The target is 7,8-dihydroneopterin aldolase from Cellvibrionales: MSLDRVHIEGLRTRAVIGCCGWERLVKQPLVFDIELFGDFSRAASTDDVTHALDYAAISSSVKTFVEASSFQLLEALIEAVARQLLDIAAVEKVNLRIRKPYAVADASVGISIERTRQ

The starting design is a 91-residue minibinder: MSEFTERLLREAERRGIKGDEEIYEFVLRRFREEMEELKRFIRALLKKTDDPEAREELYEMLREAKEKFKELKEELEREFRRRFGRGGGRR

The predicted pose of the binder on its target:
């Protein structure tokens, strides 16, 4: 049985992130790319919104969590977001990517993970 | 008081800086240095991009920084005003 996925791409938000200096105080833009894997056959067969992932609510929830956070490392932030998403019953697996577009003057820095519900 | 300012106060203690006025000036200098560092960083980024949306985000970072450091300075002044007023005169 294959898993379907919902994409939330280019989700822009802002957070305190980084270990040093002004990074501890001033929010930086972050861009999230999210894939939520699951069995969406019931939503497809019923055309009933209550059976679908509410990606608008999920996006808003991620933004709220991230905006209130102050992790030092992208590794810690992305793990916390993955755990939040995997708490959603219909979500069996997530692929996440975070980019810091202004991490260094000449490059965008990012991290990606894949996590499955255990 | 903000965690950012508290870290600077602990740093002042670690460096052996004594006296309320000296500690106050140390923290203000550190606020200024951080703001200048951020300005240099954003200025370098602005030279590299013409994308209006990216430029707006960078200017928003600067605006937020100015507001945050203003708030930190005001908080610090309130904290130390009582001490300086008590430090008063000599007859």
């Amino acid at each position: 049985m294959s898993l379907d996925r919902v994409h939330i791409e280019g989700l822009r938000t802002r957070a305190v992130i980084g270990c040093c200096g002004w990074e501890r105080l001033v929010k930086q833009p972050l861009v999230f790319d999210i894939e939520l894997f699951g069995d969406f056959s019931r939503a497809a067969s019923t055309d009933d919104v209550t059976h679908a992932l509410d990606y608008a609510a999920i996006s808003s929830s991620v933004k709220t969590f991230v905006e209130a956070s102050s992790f030092q490392l992208l590794e810690a932030l992305i793990e916390a977001v993955a755990r939040q998403l995997l708490d959603i019953a219909a979500v069996e697996k997530v692929n996440l990517r975070i980019r810091k577009p202004y991490a260094v003057a000449d490059a965008s820095v990012g991290i990606s993970i894949e996590r499955t519900r255990q | 008081m903000s965690e950012f300012t508290e870290r600077l106060l602990r740093e002042a203690e670690r460096r052996g800086i004594k006296g309320d006025e000296e500690i106050y000036e140390f923290v203000l200098r550190r606020f200024r240095e951080e703001m200048e560092e951020l300005k240099r960083f954003i200025r370098a980024l602005l030279k590299k991009t013409d994308d209006p949306e990216a430029r707006e985000e960078l200017y928003e970072m600067l605006r937020e920084a100015k507001e945050k450091f203003k708030e930190l300075k005001e908080e610090l002044e309130r904290e130390f005003r009582r001490r300086f007023g008590r430090g008063g005169g000599r007859r």

The site on the target includes a helical stretch bearing Trp22, Arg24 and Leu25, flanked by Gly21 and Val26. Strands contribute Arg12, Arg14, Lys27, Gln28 and Pro29, and a loop runs from Tyr102 to Asp106. The binder meets this surface with three helices. All structures and outcomes here are computed predictions, and none has been checked by experiment.

Each candidate makes one or more replacements in the current lead, the best binder design so far, and is compared with it.

## Candidate 1: R7S, L9I and A65G

In the binder's first helix, Arg7 sits near the target's Arg24, and Leu9 makes no lasting contact. Ala65, in the third helix, grazes the target's Val26. With all three replaced, the design outperforms the start in silico and becomes the current lead.

Ser7 and Ile9 stay clear of the target, Gly65 still grazes Val26, and the binder's Phe69 gains contact with the target's Trp22. Removing a positive charge near Arg24 may relieve repulsion, and glycine may allow a closer fit, but the credit cannot be divided.

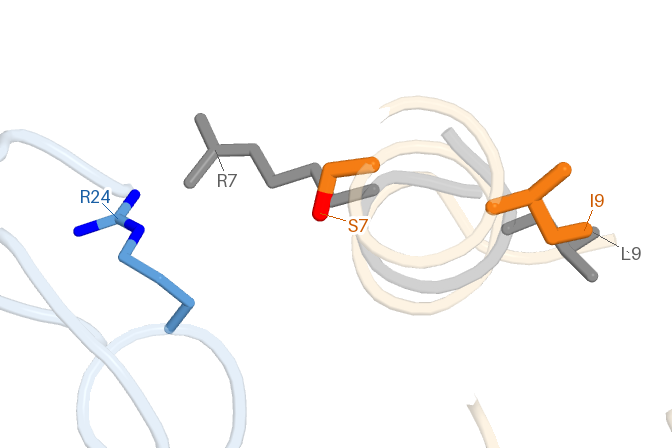
R7S and L9I with the target's Arg24; in close-ups, old side chains are gray, new ones orange and target residues blue. Throughout, dashed lines are the polar contacts of just the one model drawn; the discussion ignores those that don't recur across predictions.

## Candidate 2: L38V

Leu38, in the binder's second helix, rests against the target's Trp22. Valine here underperforms in silico.

Val38 still touches the tryptophan, but the binder's Glu64 loses its contact with the target's Val26 and its hydrogen bond to the Lys27 backbone. A shorter side chain that branches near the backbone may shift how the helices sit.

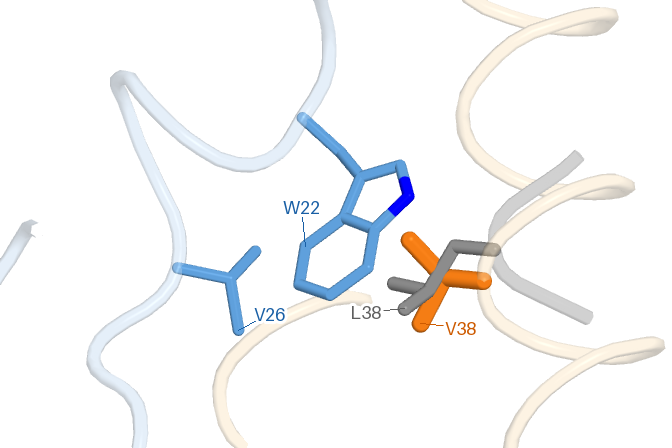
L38V with the target's Trp22 and Val26.

## Candidate 3: L38I, A54V and E64N

Binder Leu38 touches the target's Trp22, and the backbone of binder Ala54 hydrogen-bonds to Tyr102. Glu64, on the third helix, forms a salt bridge with the target's Arg14 alongside its Val26 and Lys27 contacts. The computed result is far below the current lead.

Ile38 reaches both Trp22 and Val26, and Val54 leans on Tyr102 without the hydrogen bond. Asn64 only brushes its former partners. Losing the acid is a plausible cause, though the other replacements may contribute.

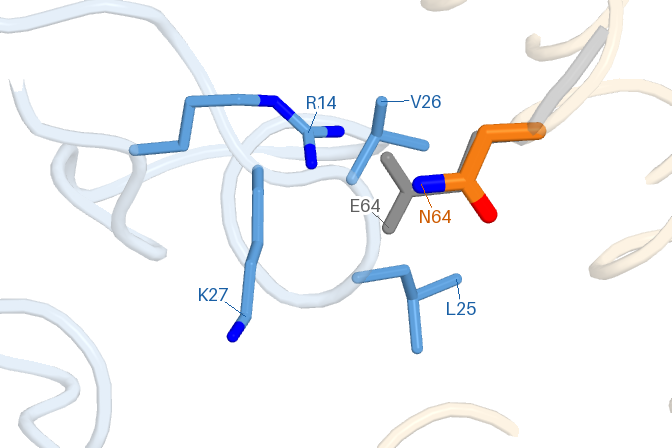
E64N with the target's Arg14, Leu25, Val26 and Lys27.

## Candidate 4: E34Q

Glu34, in the binder's second helix, lies against the target's Gly21 and hydrogen-bonds to the Trp22 backbone. In silico, glutamine performs about as well, and the lead stays.

Gln34 keeps both interactions. It has glutamate's length without its charge, suggesting that reach and hydrogen bonding are what count here.

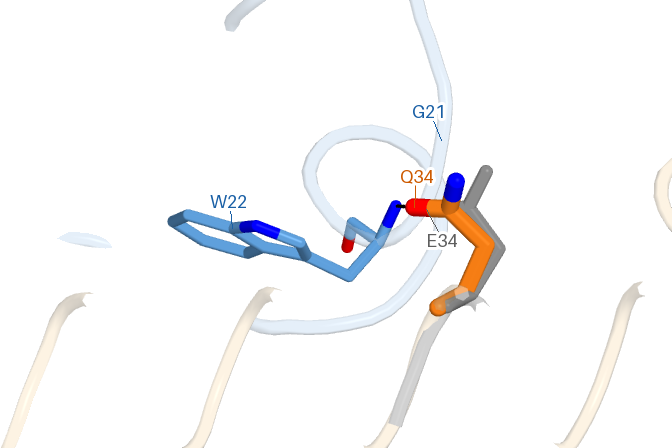
E34Q with the target's Gly21 and Trp22.

## Candidate 5: F4Q, L45N and E57K

Binder Phe4 covers the target's Gly21 and Leu25, while binder Leu45 meets Tyr102 and Ala105. Glu57, on the third helix, pairs with the target's Arg12, lies against Pro29 and Tyr102, and hydrogen-bonds to that tyrosine. This candidate underperforms by a wide margin in silico.

Gln4 trades its packing for a hydrogen bond to the Arg24 backbone, Asn45 loses Ala105, and Lys57 hardly touches the target. The binder's Glu34 also loses its hydrogen bond, and Phe69 its contacts. Shedding nonpolar surface and putting a positive charge near Arg12 could both be costly.

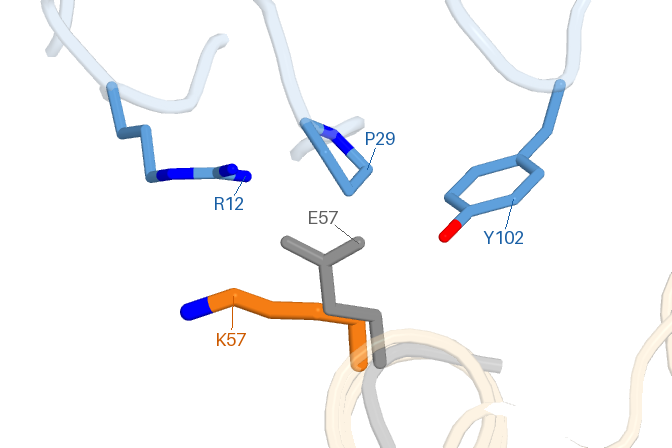
E57K with the target's Arg12, Pro29 and Tyr102.

## Candidate 6: E57D

Here only binder Glu57 changes, the partner of the target's Arg12, Pro29 and Tyr102. The prediction is essentially level with the lead, which is retained.

Asp57 preserves the salt bridge, the packing and the hydrogen bond. A carboxylate can apparently do this job from a side chain one carbon shorter.

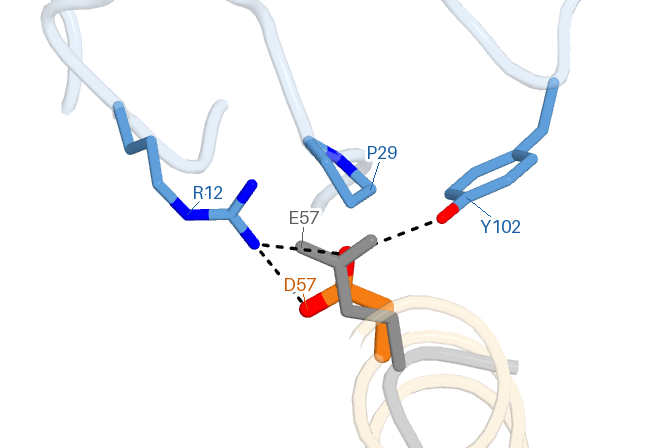
E57D with the target's Arg12, Pro29 and Tyr102.

## Candidate 7: L45H, L58I and E64D

Binder Leu45 and Leu58 both touch the target's Tyr102, with Leu45 also reaching Ala105. Binder Glu64 engages Arg14, Val26 and Lys27. Together, the replacements make little difference in silico and are not kept.

His45 maintains its packing and adds a hydrogen bond to the Tyr102 backbone, Ile58 stays on the tyrosine, and Asp64 retains the glutamate's interactions. Each seems able to fill the old role, although small gains and losses could be cancelling.

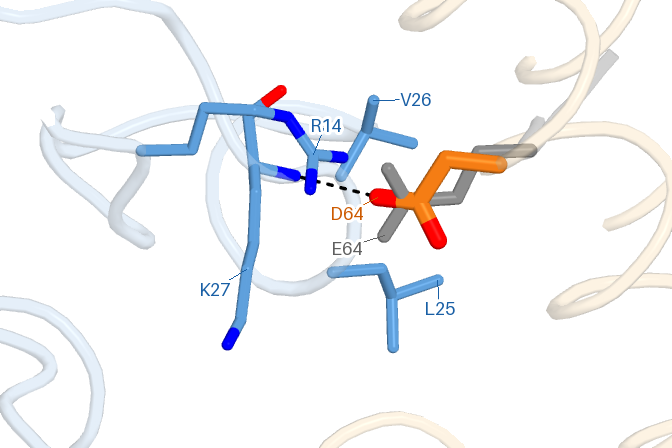
E64D with the target's Arg14, Leu25, Val26 and Lys27.

## Candidate 8: L38K, L45Y and G65P

These binder positions face different parts of the target: Leu38 at Trp22, Leu45 at Tyr102 and Ala105, and Gly65 just within reach of Val26. The candidate badly underperforms the lead in silico.

The model cannot place it reliably on the target, so there are no contacts to interpret. On general grounds, lysine brings charge into a nonpolar patch, tyrosine adds bulk, and proline disrupts a helix. Any of these might be responsible.

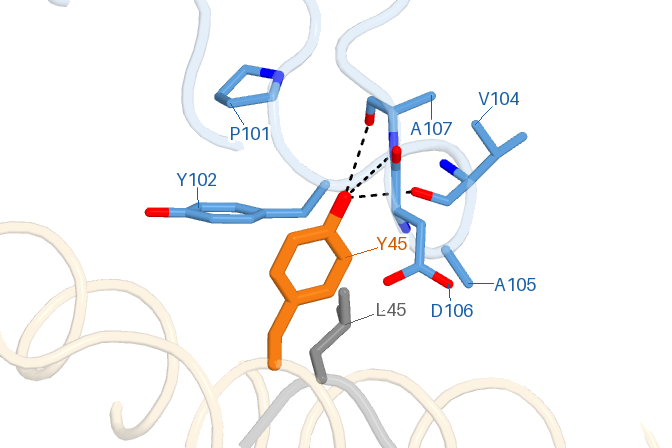
L45Y with the target's Pro101, Tyr102 and Val104 through Ala107.

## Candidate 9: F4L

Phe4, near the start of the binder's first helix, sits on the target's Gly21 and Leu25. Leucine roughly ties with it in silico, leaving the lead unchanged.

Leu4 covers the same residues, so an aromatic ring seems unnecessary. The binder's Glu3 gains a salt bridge with the target's Arg24, without an evident net benefit.

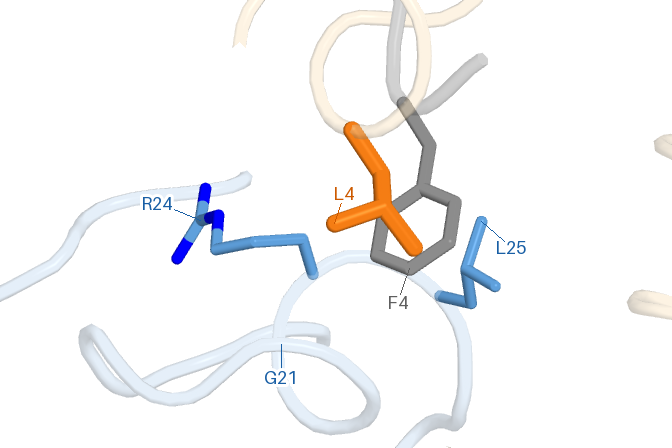
F4L with the target's Gly21, Arg24 and Leu25.

## Candidate 10: L45M

From the binder's second helix, Leu45 contacts the target's Tyr102 and Ala105. The computed outcome with methionine is much the same, and leucine stays.

Met45 touches both partners, as might be expected of a flexible nonpolar side chain of similar size. The binder's Glu37 slips off the target's Trp22 at no obvious cost.

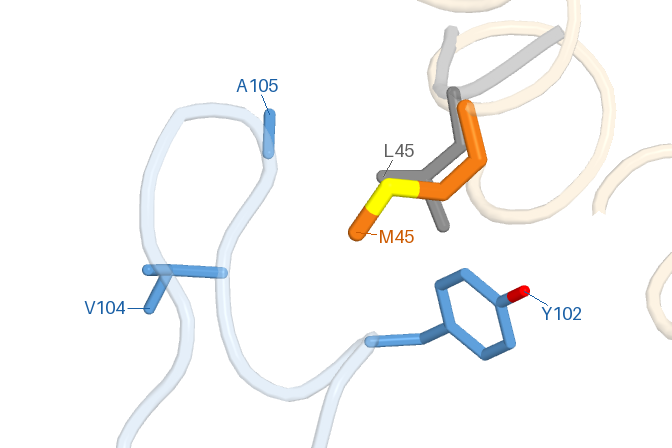
L45M with the target's Tyr102, Val104 and Ala105.

## Candidate 11: E34D

Binder Glu34 touches the target's Gly21 and bonds to the Trp22 backbone. The aspartate version underperforms in silico.

Asp34 stays on Gly21 but loses the hydrogen bond, and the binder's Phe69 comes away from the target's Trp22 and Leu25. Since glutamine was tolerated, length probably matters more than charge at this position.

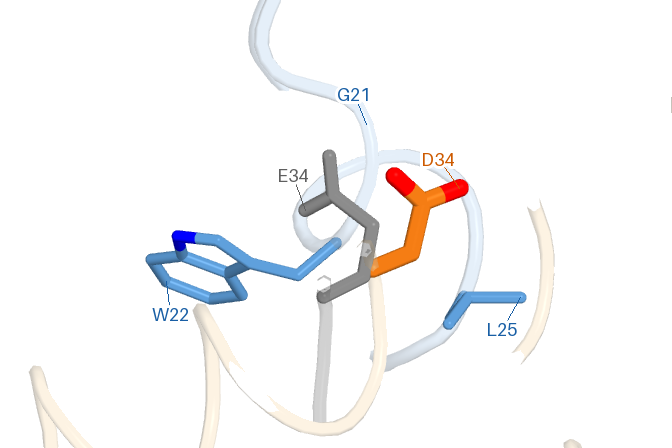
E34D with the target's Gly21, Trp22 and Leu25.

## Candidate 12: E64R

Binder Glu64 links to the target through Arg14, Val26 and the Lys27 backbone. With its charge reversed, the design falls behind the lead in silico.

Arg64 finds no stable partner. It cannot replace the salt bridge and is probably repelled by Arg14. With no other replacement present, this is the clearest case for an acid here.

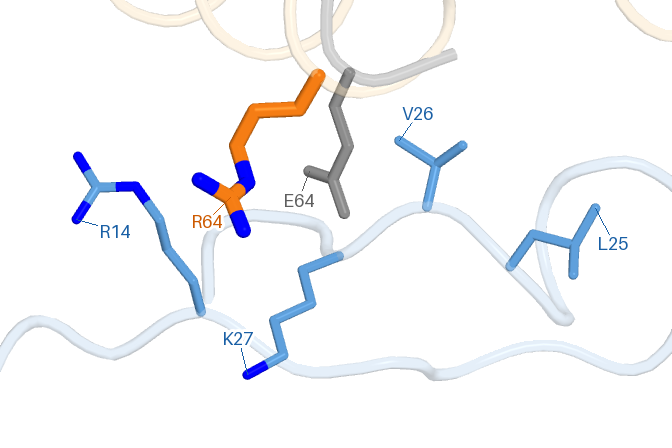
E64R with the target's Arg14, Leu25, Val26 and Lys27.

## Candidate 13: E34S, L38I and F41V

All three positions lie along the binder's second helix at the target's Trp22. Glu34 bonds to its backbone and touches Gly21, while Leu38 and Phe41 nestle against it. In silico, the combination underperforms.

Ser34 touches the target's Gly21 and Leu25 but lacks the hydrogen bond. Ile38 meets Trp22 and Leu25, and Val41 remains on Trp22, yet the binder's Met61 and Phe69 both lose the tryptophan. The altered side chains may enclose it less well.

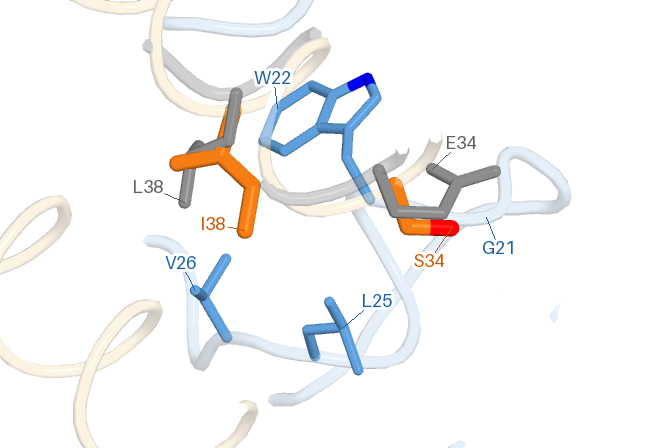
E34S and L38I with the target's Gly21, Trp22, Leu25 and Val26.

## Candidate 14: F41V, E57T and L72F

Binder Phe41 touches the target's Trp22, Glu57 engages Arg12, Pro29 and Tyr102, and Leu72 rests on Leu25. The design drops far below the lead in silico.

Val41 and Phe72 keep their partners. Thr57 still lies against Pro29 and Tyr102 but has neither the salt bridge nor the hydrogen bond. Binder Met61 and Phe69 again leave Trp22, so the missing acid and looser packing are both suspects.

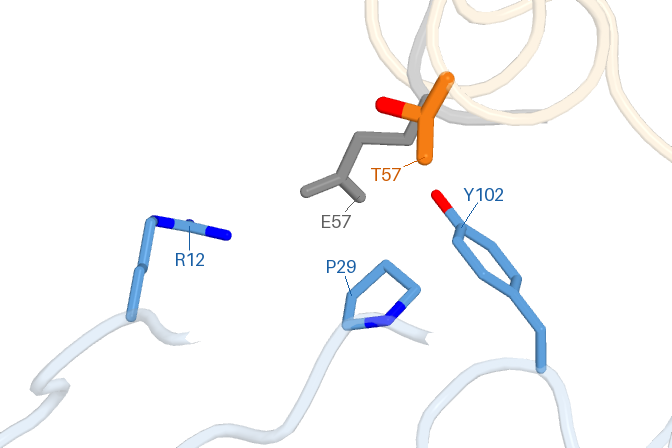
E57T with the target's Arg12, Pro29 and Tyr102.

## Candidate 15: G65T

Gly65, in the binder's third helix, makes only glancing contact with the target's Val26. Threonine here underperforms severely in silico.

Thr65 does press against Val26, but neighboring Glu64 loses both that valine and its hydrogen bond to the target's Lys27. The branched side chain probably props the helix away, so the new contact comes at the expense of existing ones.

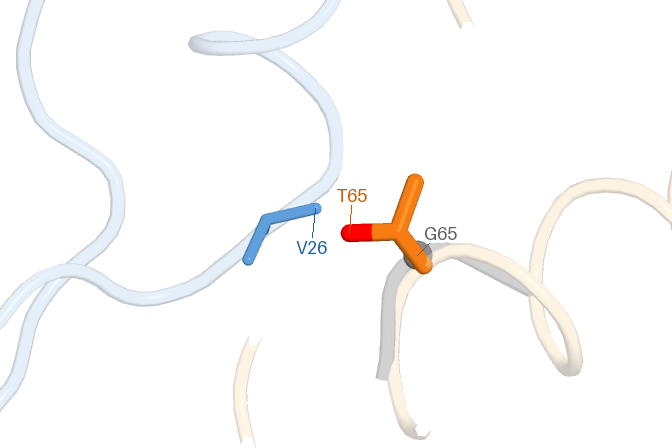
G65T with the target's Val26.

## Candidate 16: F4Y

This replacement adds a hydroxyl to binder Phe4, which lies over the target's Gly21 and Leu25. The modelled performance hardly moves, and the lead stands.

Tyr4 keeps both contacts and also reaches the target's Arg24. As with leucine, covering this patch appears to be enough.

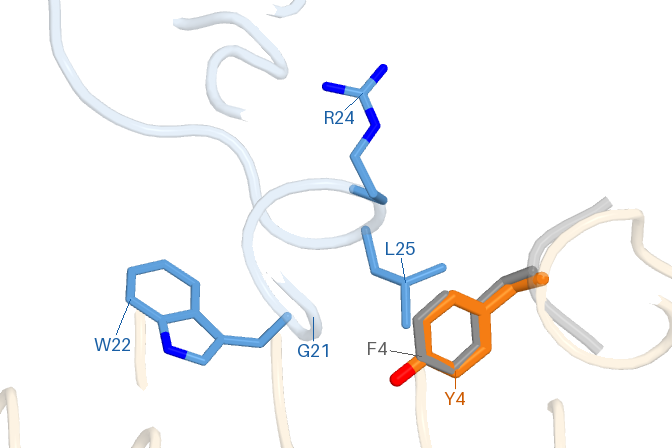
F4Y with the target's Gly21, Trp22, Arg24 and Leu25.

## Candidate 17: F4Y, K48Q and E64K

Binder Phe4 covers the target's Gly21 and Leu25, Lys48 forms a salt bridge with Asp106, and Glu64 forms one with Arg14 while touching Val26 and Lys27. The lead outperforms this candidate in silico.

Tyr4 now touches only Leu25, Gln48 skims the target's Val104, and Lys64 has no lasting contact. Because F4Y was neutral alone, the lost salt bridges are the likelier cause, though their shares are unknown.

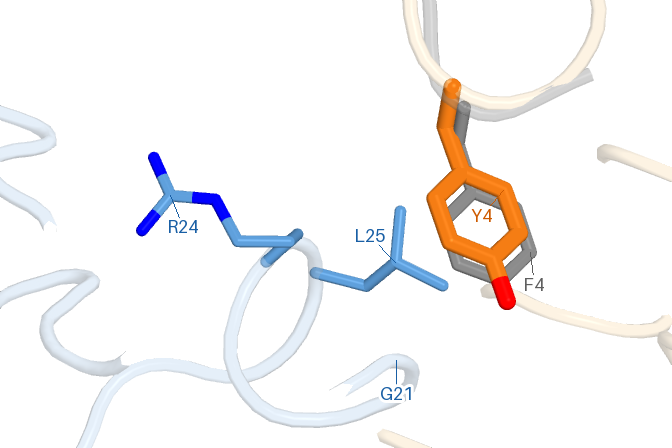
F4Y with the target's Gly21, Arg24 and Leu25.

## Candidate 18: F41L

Phe41, in the binder's second helix, leans on the target's Trp22. Leucine outperforms it in silico, and this design becomes the current lead.

Leu41 keeps Trp22 and also reaches the target's Val104 and Ala105, while the binder's Met61 gains Tyr102. Leucine may fit between the tryptophan and the loop better than a flat, rigid ring. Shrinking alone is probably not the explanation, since the still smaller valine never reached the loop.

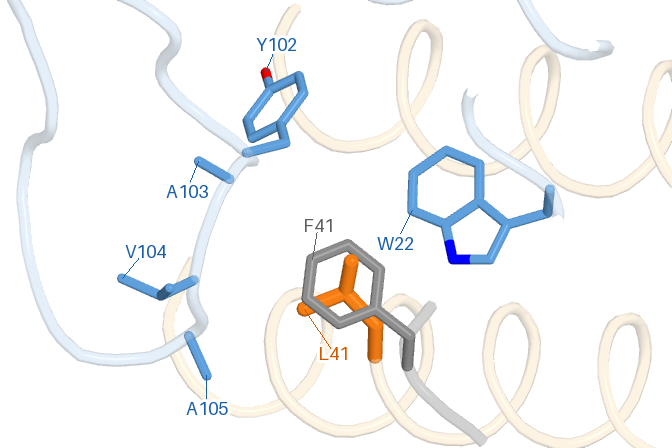
F41L with the target's Trp22 and Tyr102 through Ala105.

## What this target wants

The best design carries R7S, L9I, A65G and F41L. It far outperforms the start in silico, and its interface is predicted with confidence.

Final sequence: MSEFTESLIREAERRGIKGDEEIYEFVLRRFREEMEELKRLIRALLKKTDDPEAREELYEMLREGKEKFKELKEELEREFRRRFGRGGGRR

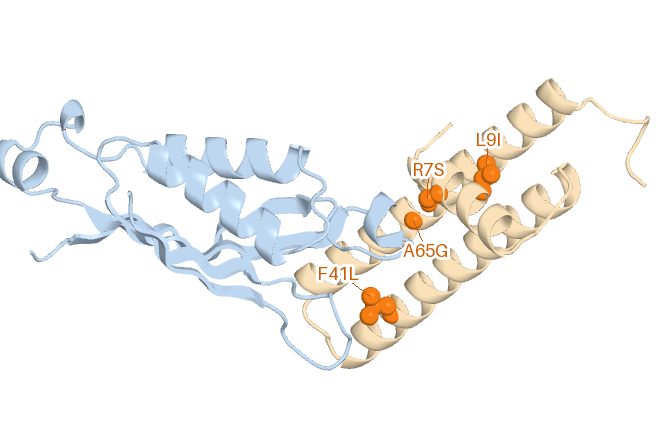
The whole final complex, with the target pale blue, the binder pale orange and side chains that differ from the start as orange spheres.

The predictions favor a well-fitted nonpolar core around the target's Trp22, built from binder Leu38, Leu41, Met61 and Phe69. Leucine is the best residue tried at both 38 and 41. Binder Phe4, Phe69 and Leu72 cover the target's Leu25, while Leu45, Leu58 and Met61 meet Tyr102. There is some freedom at these edges: position 4 accepts leucine or tyrosine, and position 45 accepts methionine.

Around that core, the predictions favor acids at binder positions 57 and 64, facing the target's Arg12 and Arg14, and aspartate appears able to stand in for glutamate. Position 34 needs the reach of glutamate or glutamine to bond with the Trp22 backbone. Binder Lys48 complements the target's Asp106, though its value was never isolated.

The modelled results argue against positive charges facing the target's arginines, shorter side chains at binder positions 34 and 38, and bulk at position 65, where glycine appears to let the third helix lie close to the target's Val26.